Substitutions in a minibinder against an Ekhidna DUF5615 protein

The starting design was a 72-residue minibinder, two helices joined by a loop, that could not be placed reliably on its target, a DUF5615 domain-containing protein from Ekhidna. All structures and outcomes here were predicted computationally, and none was tested in the laboratory.

Target sequence, possibly one domain of the protein: MTKCFLKVKFIIDENISPQVAVIFRSHGLHAYHINEMKSNKKQRVKDDQLRSLTIHKGYIIVTKDDDFVKSFVSRKIPEKLIFVYGLEQKESLLTRMEEVIPDLTPLLEKHDFIEINAHEVRFPFAD

Starting binder sequence: MDEEEARELERELEEKIRAFFKLYRRLRQERARPPGSKNPDGERKVRRLRRMLRSMYRSLLRKYREYRRAAQ

Predicted complex (target, then binder):
Amino acid sequence: MTKCFLKVKFIIDENISPQVAVIFRSHGLHAYHINEMKSNKKQRVKDDQLRSLTIHKGYIIVTKDDDFVKSFVSRKIPEKLIFVYGLEQKESLLTRMEEVIPDLTPLLEKHDFIEINAHEVRFPFAD
Amino acid sequence: MDEEEARELERELEEKIRAFFKLYRRLRQERARPPGSKNPDGERKVRRLRRMLRSMYRSLLRKYREYRRAAQ
Repeated sequence: MTKCFLKVKFIIDENISPQVAVIFRSHGLHAYHINEMKSNKKQRVKDDQLRSLTIHKGYIIVTKDDDFVKSFVSRKIPEKLIFVYGLEQKESLLTRMEEVIPDLTPLLEKHDFIEINAHEVRFPFAD
Repeated sequence: MDEEEARELERELEEKIRAFFKLYRRLRQERARPPGSKNPDGERKVRRLRRMLRSMYRSLLRKYREYRRAAQ
């Protein structure tokens, strides 16, 4: 239908299955896995540079990496963060993301930091 | 003139960030257990840790604003 229907951009971090980005897109969200954004797949230094650029562009980051939580808390960068933990198996991760996606846009209007695990969606810094 | 004050505020901010993140990791470890794991003491601990975490987060934001003002 409409090609530019999405109002937010999601970046799926390298330690999360690229299929999460595919699932997000199948639900009409504008999402890329960080590996889809690379022009050169060989260099970790370029990976760090790409992550830095995506942090500063106001994207919503989906990650398992504590370093993003530190940056969010200390600098509000990224401005909105989805932190995933306790979902080590790919199939469990994909199933769980599918379950949560319909709620993400409304939740992100209210919350800047969202935790997702196998059982709950949480807002640990909310009043 | 107040470069020394800004450096001291930066050190205090870094200490608060480390303390906050240590508490946050502890909270995550307690929440990694499935709900209904038959440990009501764990649920009370999670509630206590969450209250502490929110208090530290507010304190960290106040310190960050102080640092920003001093660094201008």

Each design was made from, and compared with, the best one so far, called the parent. All substitutions were in the binder.

Design 1 carried F21N, in the first helix, and was predicted to bind more weakly. A large hydrophobic ring became a small polar amide. Neither version had a dependable pose, so no particular contact could explain the loss.

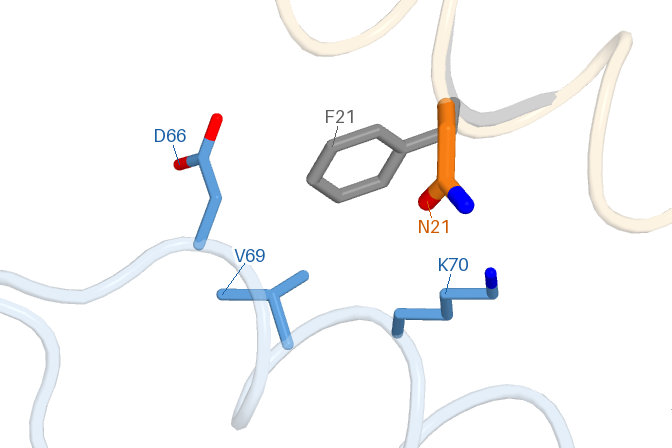
F21N beside target D66, V69 and K70, with the old side chain in gray, the new one in orange and target residues in blue. Here and below, any dashes link polar atoms that lie close in one sampled model; the description keeps to bonds found in a majority of the models.

Design 2 combined R28F in the first helix with L53V in the second, a pair expected to reduce affinity. One traded a positive charge for a ring, and the other shortened a hydrophobic side chain. The binder's placement stayed uncertain, and the two effects could not be separated.

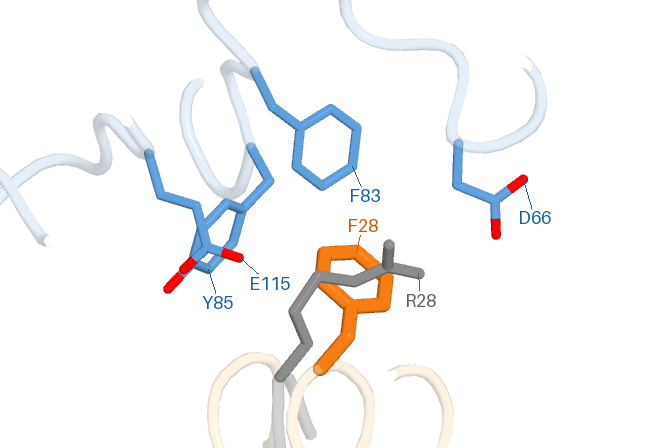
R28F with target D66, F83, Y85 and E115.

R28K alone, in design 3, was predicted to be harmful. Lysine kept the charge, which suggested that arginine's reach or its flat guanidinium group mattered, though there was no trustworthy pose to confirm it.

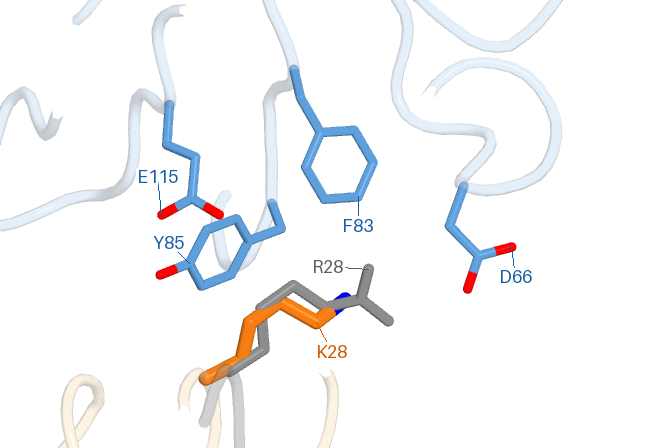
R28K with target D66, F83, Y85 and E115.

With Y24R in the first helix, design 4 was predicted to bind more weakly. An aromatic ring gave way to a flexible, charged side chain. This may have removed a useful packing surface, but the binder still had no clear position on the target.

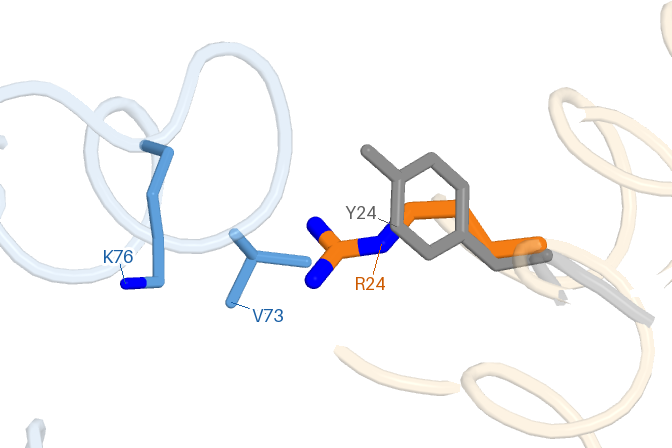
Y24R near target V73 and K76, with the old binder laid onto the new pose.

Design 5 made two substitutions in the first helix, I17V and R25Y, and together they were expected to reduce affinity. They trimmed a hydrophobic side chain and removed a positive charge. With the complex unresolved, neither could be singled out.

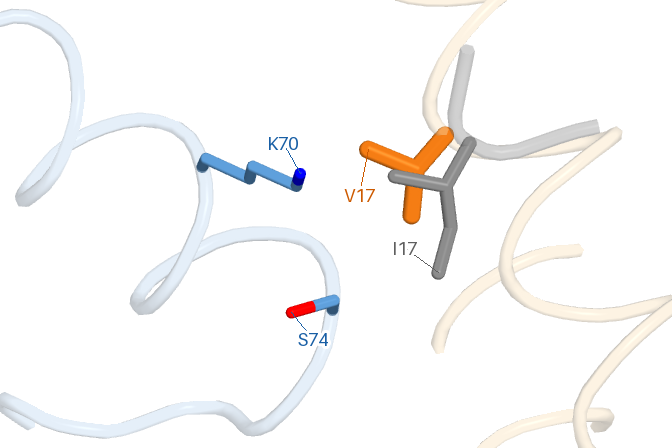
I17V with target K70 and S74.

R50Y and L53D, both in the second helix, left predicted binding about the same in design 6. This stretch became less positive and lost a leucine without settling onto the target, and the pair was not kept.

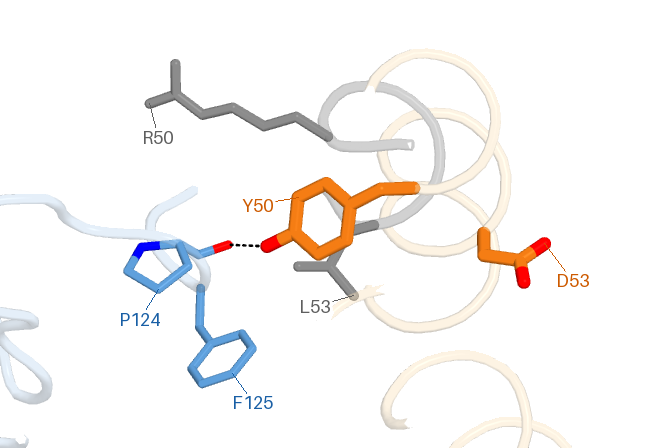
R50Y and L53D near target P124 and F125, with the old binder laid onto the new pose.

Design 7 carried F21Q, which was predicted to be harmful. Again there were no reliable contacts to read. Since both glutamine and the shorter asparagine had fallen behind phenylalanine, the position seemed to prefer a nonpolar side chain.

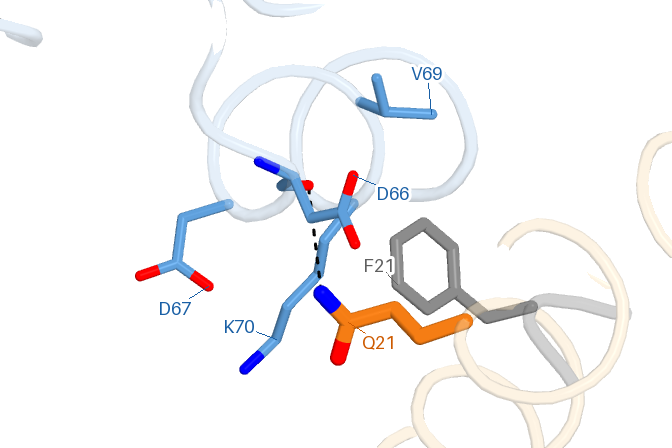
F21Q with target D66, D67, V69 and K70.

In design 8, R50F was predicted to be harmless but brought no gain, and it was dropped. As with tyrosine, a ring in place of this arginine left the pose undefined, so the tie said little about what the position could do in a bound complex.

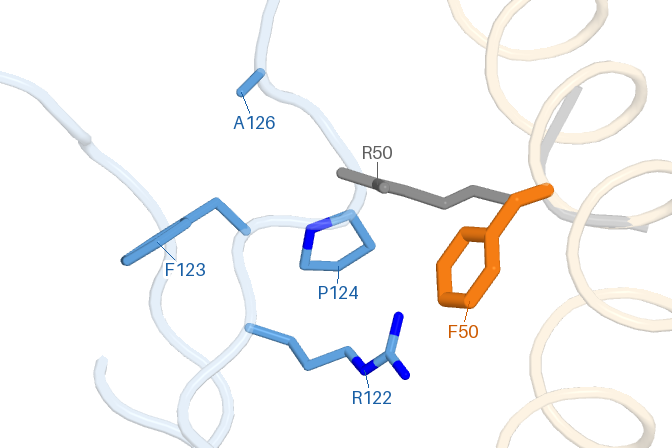
R50F with target R122, F123, P124 and A126.

Design 9 paired F21V with Y24F and was predicted to bind more weakly. Position 21 stayed nonpolar but became much smaller and less suited to a helix, while position 24 lost its hydroxyl. Either could have been responsible, and the uncertain pose gave no clue. The starting design remained the parent.

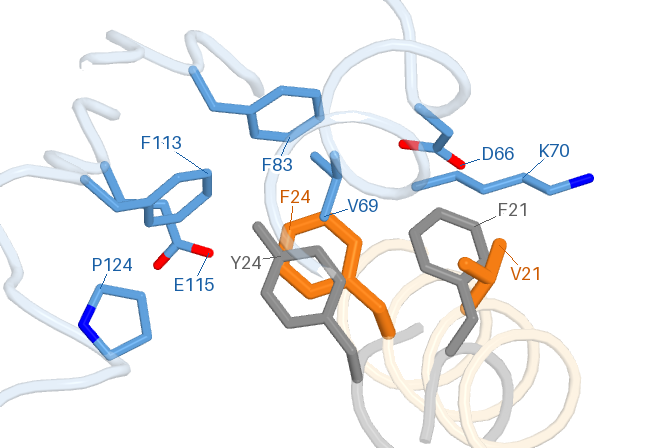
F21V and Y24F with target D66, V69, K70, F83, F113, E115 and P124.

Y64L, toward the end of the second helix, was expected to enhance affinity, and design 10 became the parent. The binder now took a well-defined pose, in which L64 only grazed target V73 and S74. Such light contact hardly explained the gain. Possibly the bulkier tyrosine had kept the helix from settling against this surface.

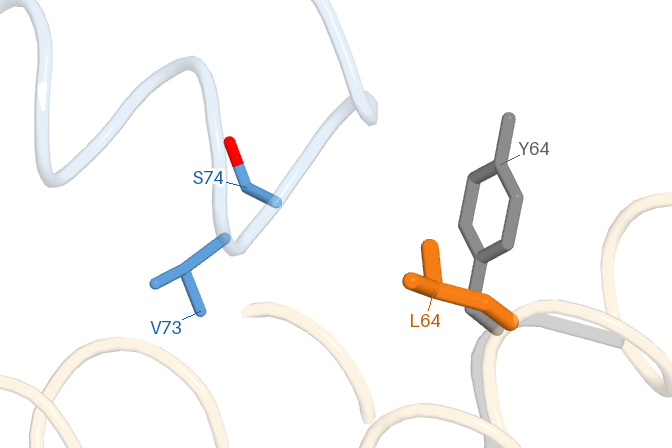
Y64L with target V73 and S74.

Design 11 added F20Y in the first helix and was predicted to bind far more weakly. In the parent, F20 lay against target V73 and F125, whereas with tyrosine the defined pose disappeared. The only difference was a hydroxyl, which probably found neither room nor a hydrogen-bond partner on this nonpolar patch.

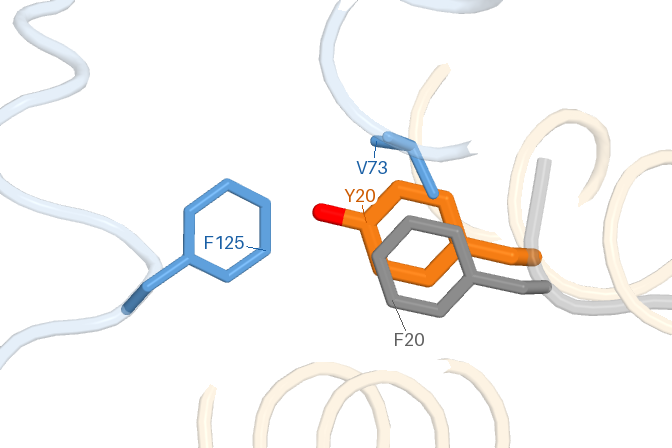
F20Y with target V73 and F125.

R33Q in the loop and Y57M in the second helix, combined in design 12, were predicted to be harmful. R33 had made no lasting contact, but Y57 had rested on target V73 and F125 and hydrogen-bonded to target K76. The new design could not be placed with confidence. Losing the tyrosine was the likelier cause, although it was not isolated here.

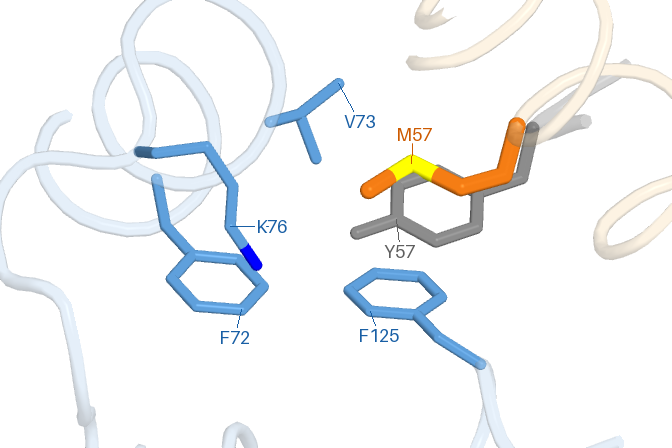
Y57M with target F72, V73, K76 and F125.

Design 13, with A32L at the end of the first helix, was predicted to bind more tightly. Alanine had scarcely reached target Y85, while leucine packed against it, and binder P34 in the loop gained contact with target H119. The longer nonpolar side chain apparently filled a gap beside the aromatic ring. A32L was carried forward with Y64L.

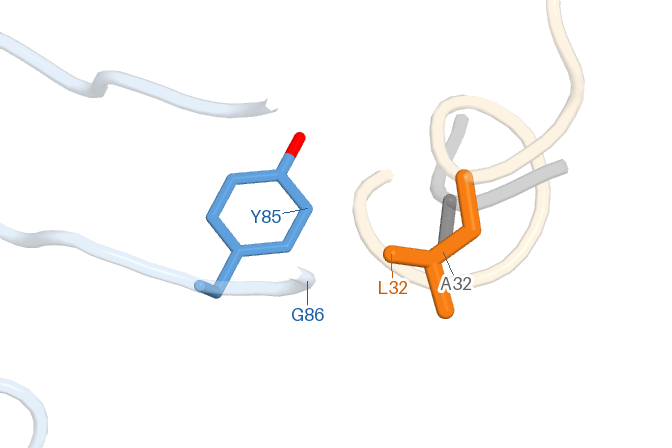
A32L with target Y85 and G86.

In design 14, F20A was expected to reduce affinity sharply. Removing the ring that had covered target V73 and F125 left the binder without a reliable pose. A methyl group was presumably too small to anchor the helix on that hydrophobic patch.

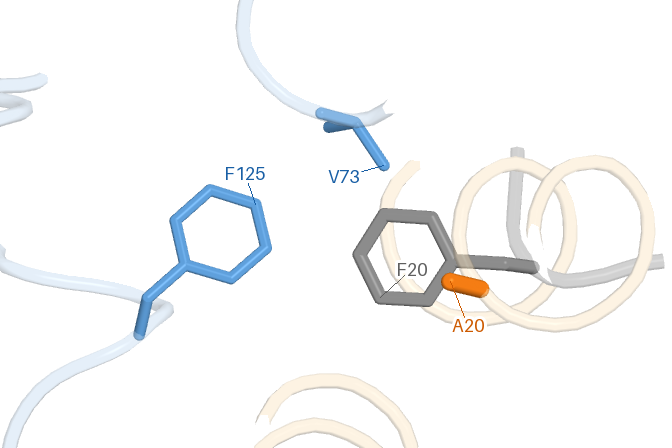
F20A with target V73 and F125.

F20L was predicted to be helpful, making design 15 the parent. Leucine kept the phenylalanine's contact with target V73, though not with F125 in this structure, and binder R28 came to lie against target D66. Taken with tyrosine and alanine, this suggested that position 20 needed a substantial, wholly nonpolar side chain, but not necessarily a ring.

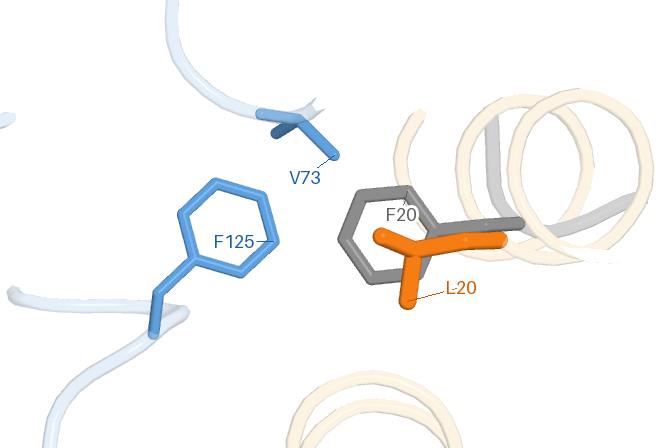
F20L with target V73 and F125.

Design 16 introduced Y57G and was predicted to bind more weakly. The tyrosine's hydrogen bond to target K76 and its packing against F125 vanished, and the binder shifted. Binder R31 lost a backbone hydrogen bond with target N117, while binder P35 and L53 left target H119 and F125, respectively. In the new pose binder V46 met target F125 and binder E43 formed a salt bridge with target R122, but binder K38 brought a like charge near that arginine. Glycine probably both removed an anchor and loosened the helix.

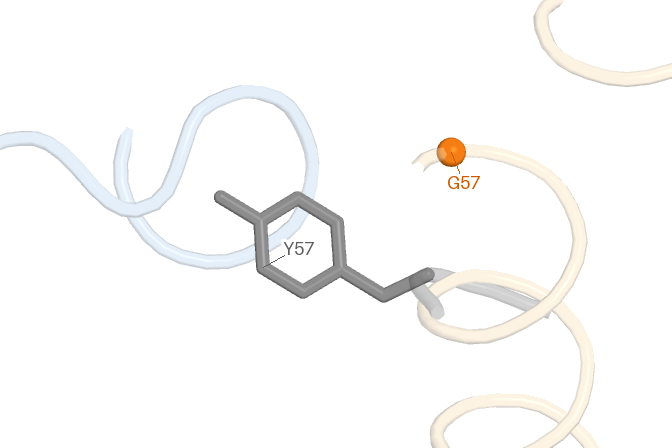
Y57G, with the old binder laid onto the new pose and no target residue close enough to draw.

R25V, in design 17, was predicted to be very harmful. From the first helix, R25 had formed a salt bridge with target D66, whereas valine made no persistent contact. Binder R28 also lost its packing against D66, and binder Y57 its hydrogen bond to target K76. A short, uncharged side chain seemed unable to hold the helix near the aspartate.

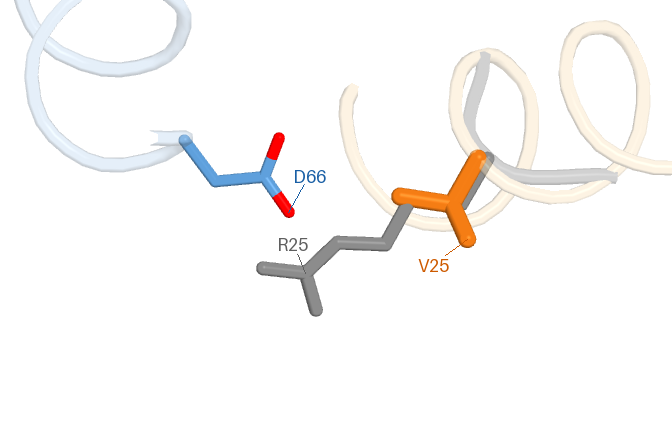
R25V with target D66.

Design 18 carried F21L, which was expected to enhance affinity and was kept. Phenylalanine had touched target D66, V69 and K70, and leucine retained V69 and K70. Binder R28 and P34 lost their packing against target D66 and H119, respectively, so the contacts alone did not explain the gain. Leucine may have fitted more easily than the ring while offering more hydrophobic surface than asparagine, glutamine or valine, all tried on an earlier parent.

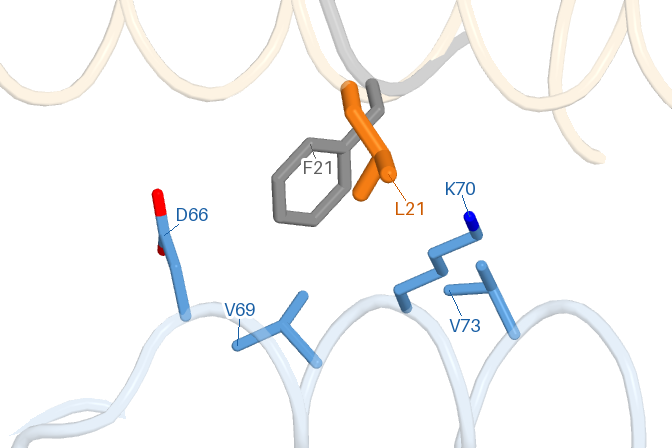
F21L with target D66, V69, K70 and V73.

Design 19 combined R25K and R31V in the first helix and was predicted to bind more tightly, so both were kept. K25 lay against target D66 without the arginine's salt bridge, but unlike valine it remained long and positive. R31 had formed a salt bridge with target E115 while pressing against the like-charged target R122, and V31 kept only the packing against R122. Binder L32 also reached target G86, and binder R50 hydrogen-bonded to the backbone of target F123. Relief of repulsion may have outweighed the lost salt bridges, but neither substitution was tested alone.

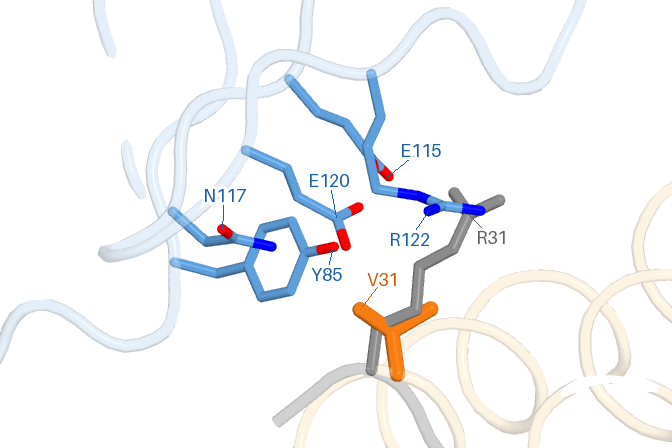
R31V with target Y85, E115, N117, E120 and R122.

Design 19 was the best overall, carrying F20L, F21L, R25K, R31V, A32L and Y64L. It had a confidently modelled interface and was predicted to bind far more tightly than the starting design.

Final binder sequence: MDEEEARELERELEEKIRALLKLYKRLRQEVLRPPGSKNPDGERKVRRLRRMLRSMYRSLLRKLREYRRAAQ

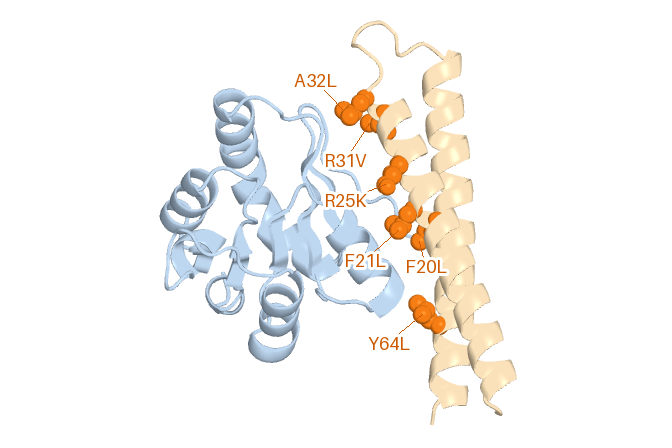
The whole final complex, with the target in pale blue, the binder in pale orange and side chains that differ from the start as orange spheres.

The predictions favored a binder that covered target V73 and F125 from both helices, with leucine at position 20 and tyrosine at 57. Aliphatic residues surrounded this center: binder I17 met target K70 and S74, L21 met V69 and K70, L53 met P124 and F125, L60 met V73, and L64 met S74. Binder Y24 lay across target V69, F113, P124 and F125 and hydrogen-bonded to E115, a role suited to a ring with a polar tip. Leucine was preferred to the original aromatic residues at 20, 21 and 64, and to alanine at 32, where it reached target Y85 and G86.

Around that hydrophobic center, the predictions favored long, positive side chains facing acidic groups. Binder K25 and R28 both met target D66, with R28 forming the salt bridge and also resting on target F83 and Y85. Binder R54, never varied, paired with target D127 and hydrogen-bonded to the backbone of A126, while binder R50 bonded to the backbone of target F123 and A126. Opposite target R122, a neutral valine at 31 appeared suitable, though it was only seen together with R25K.

The substitutions most strongly disfavored by the predictions were tyrosine or alanine at 20 and valine at 25. Polar amides at 21, arginine at 24, lysine at 28 and glycine at 57 were also predicted to weaken binding and were best avoided.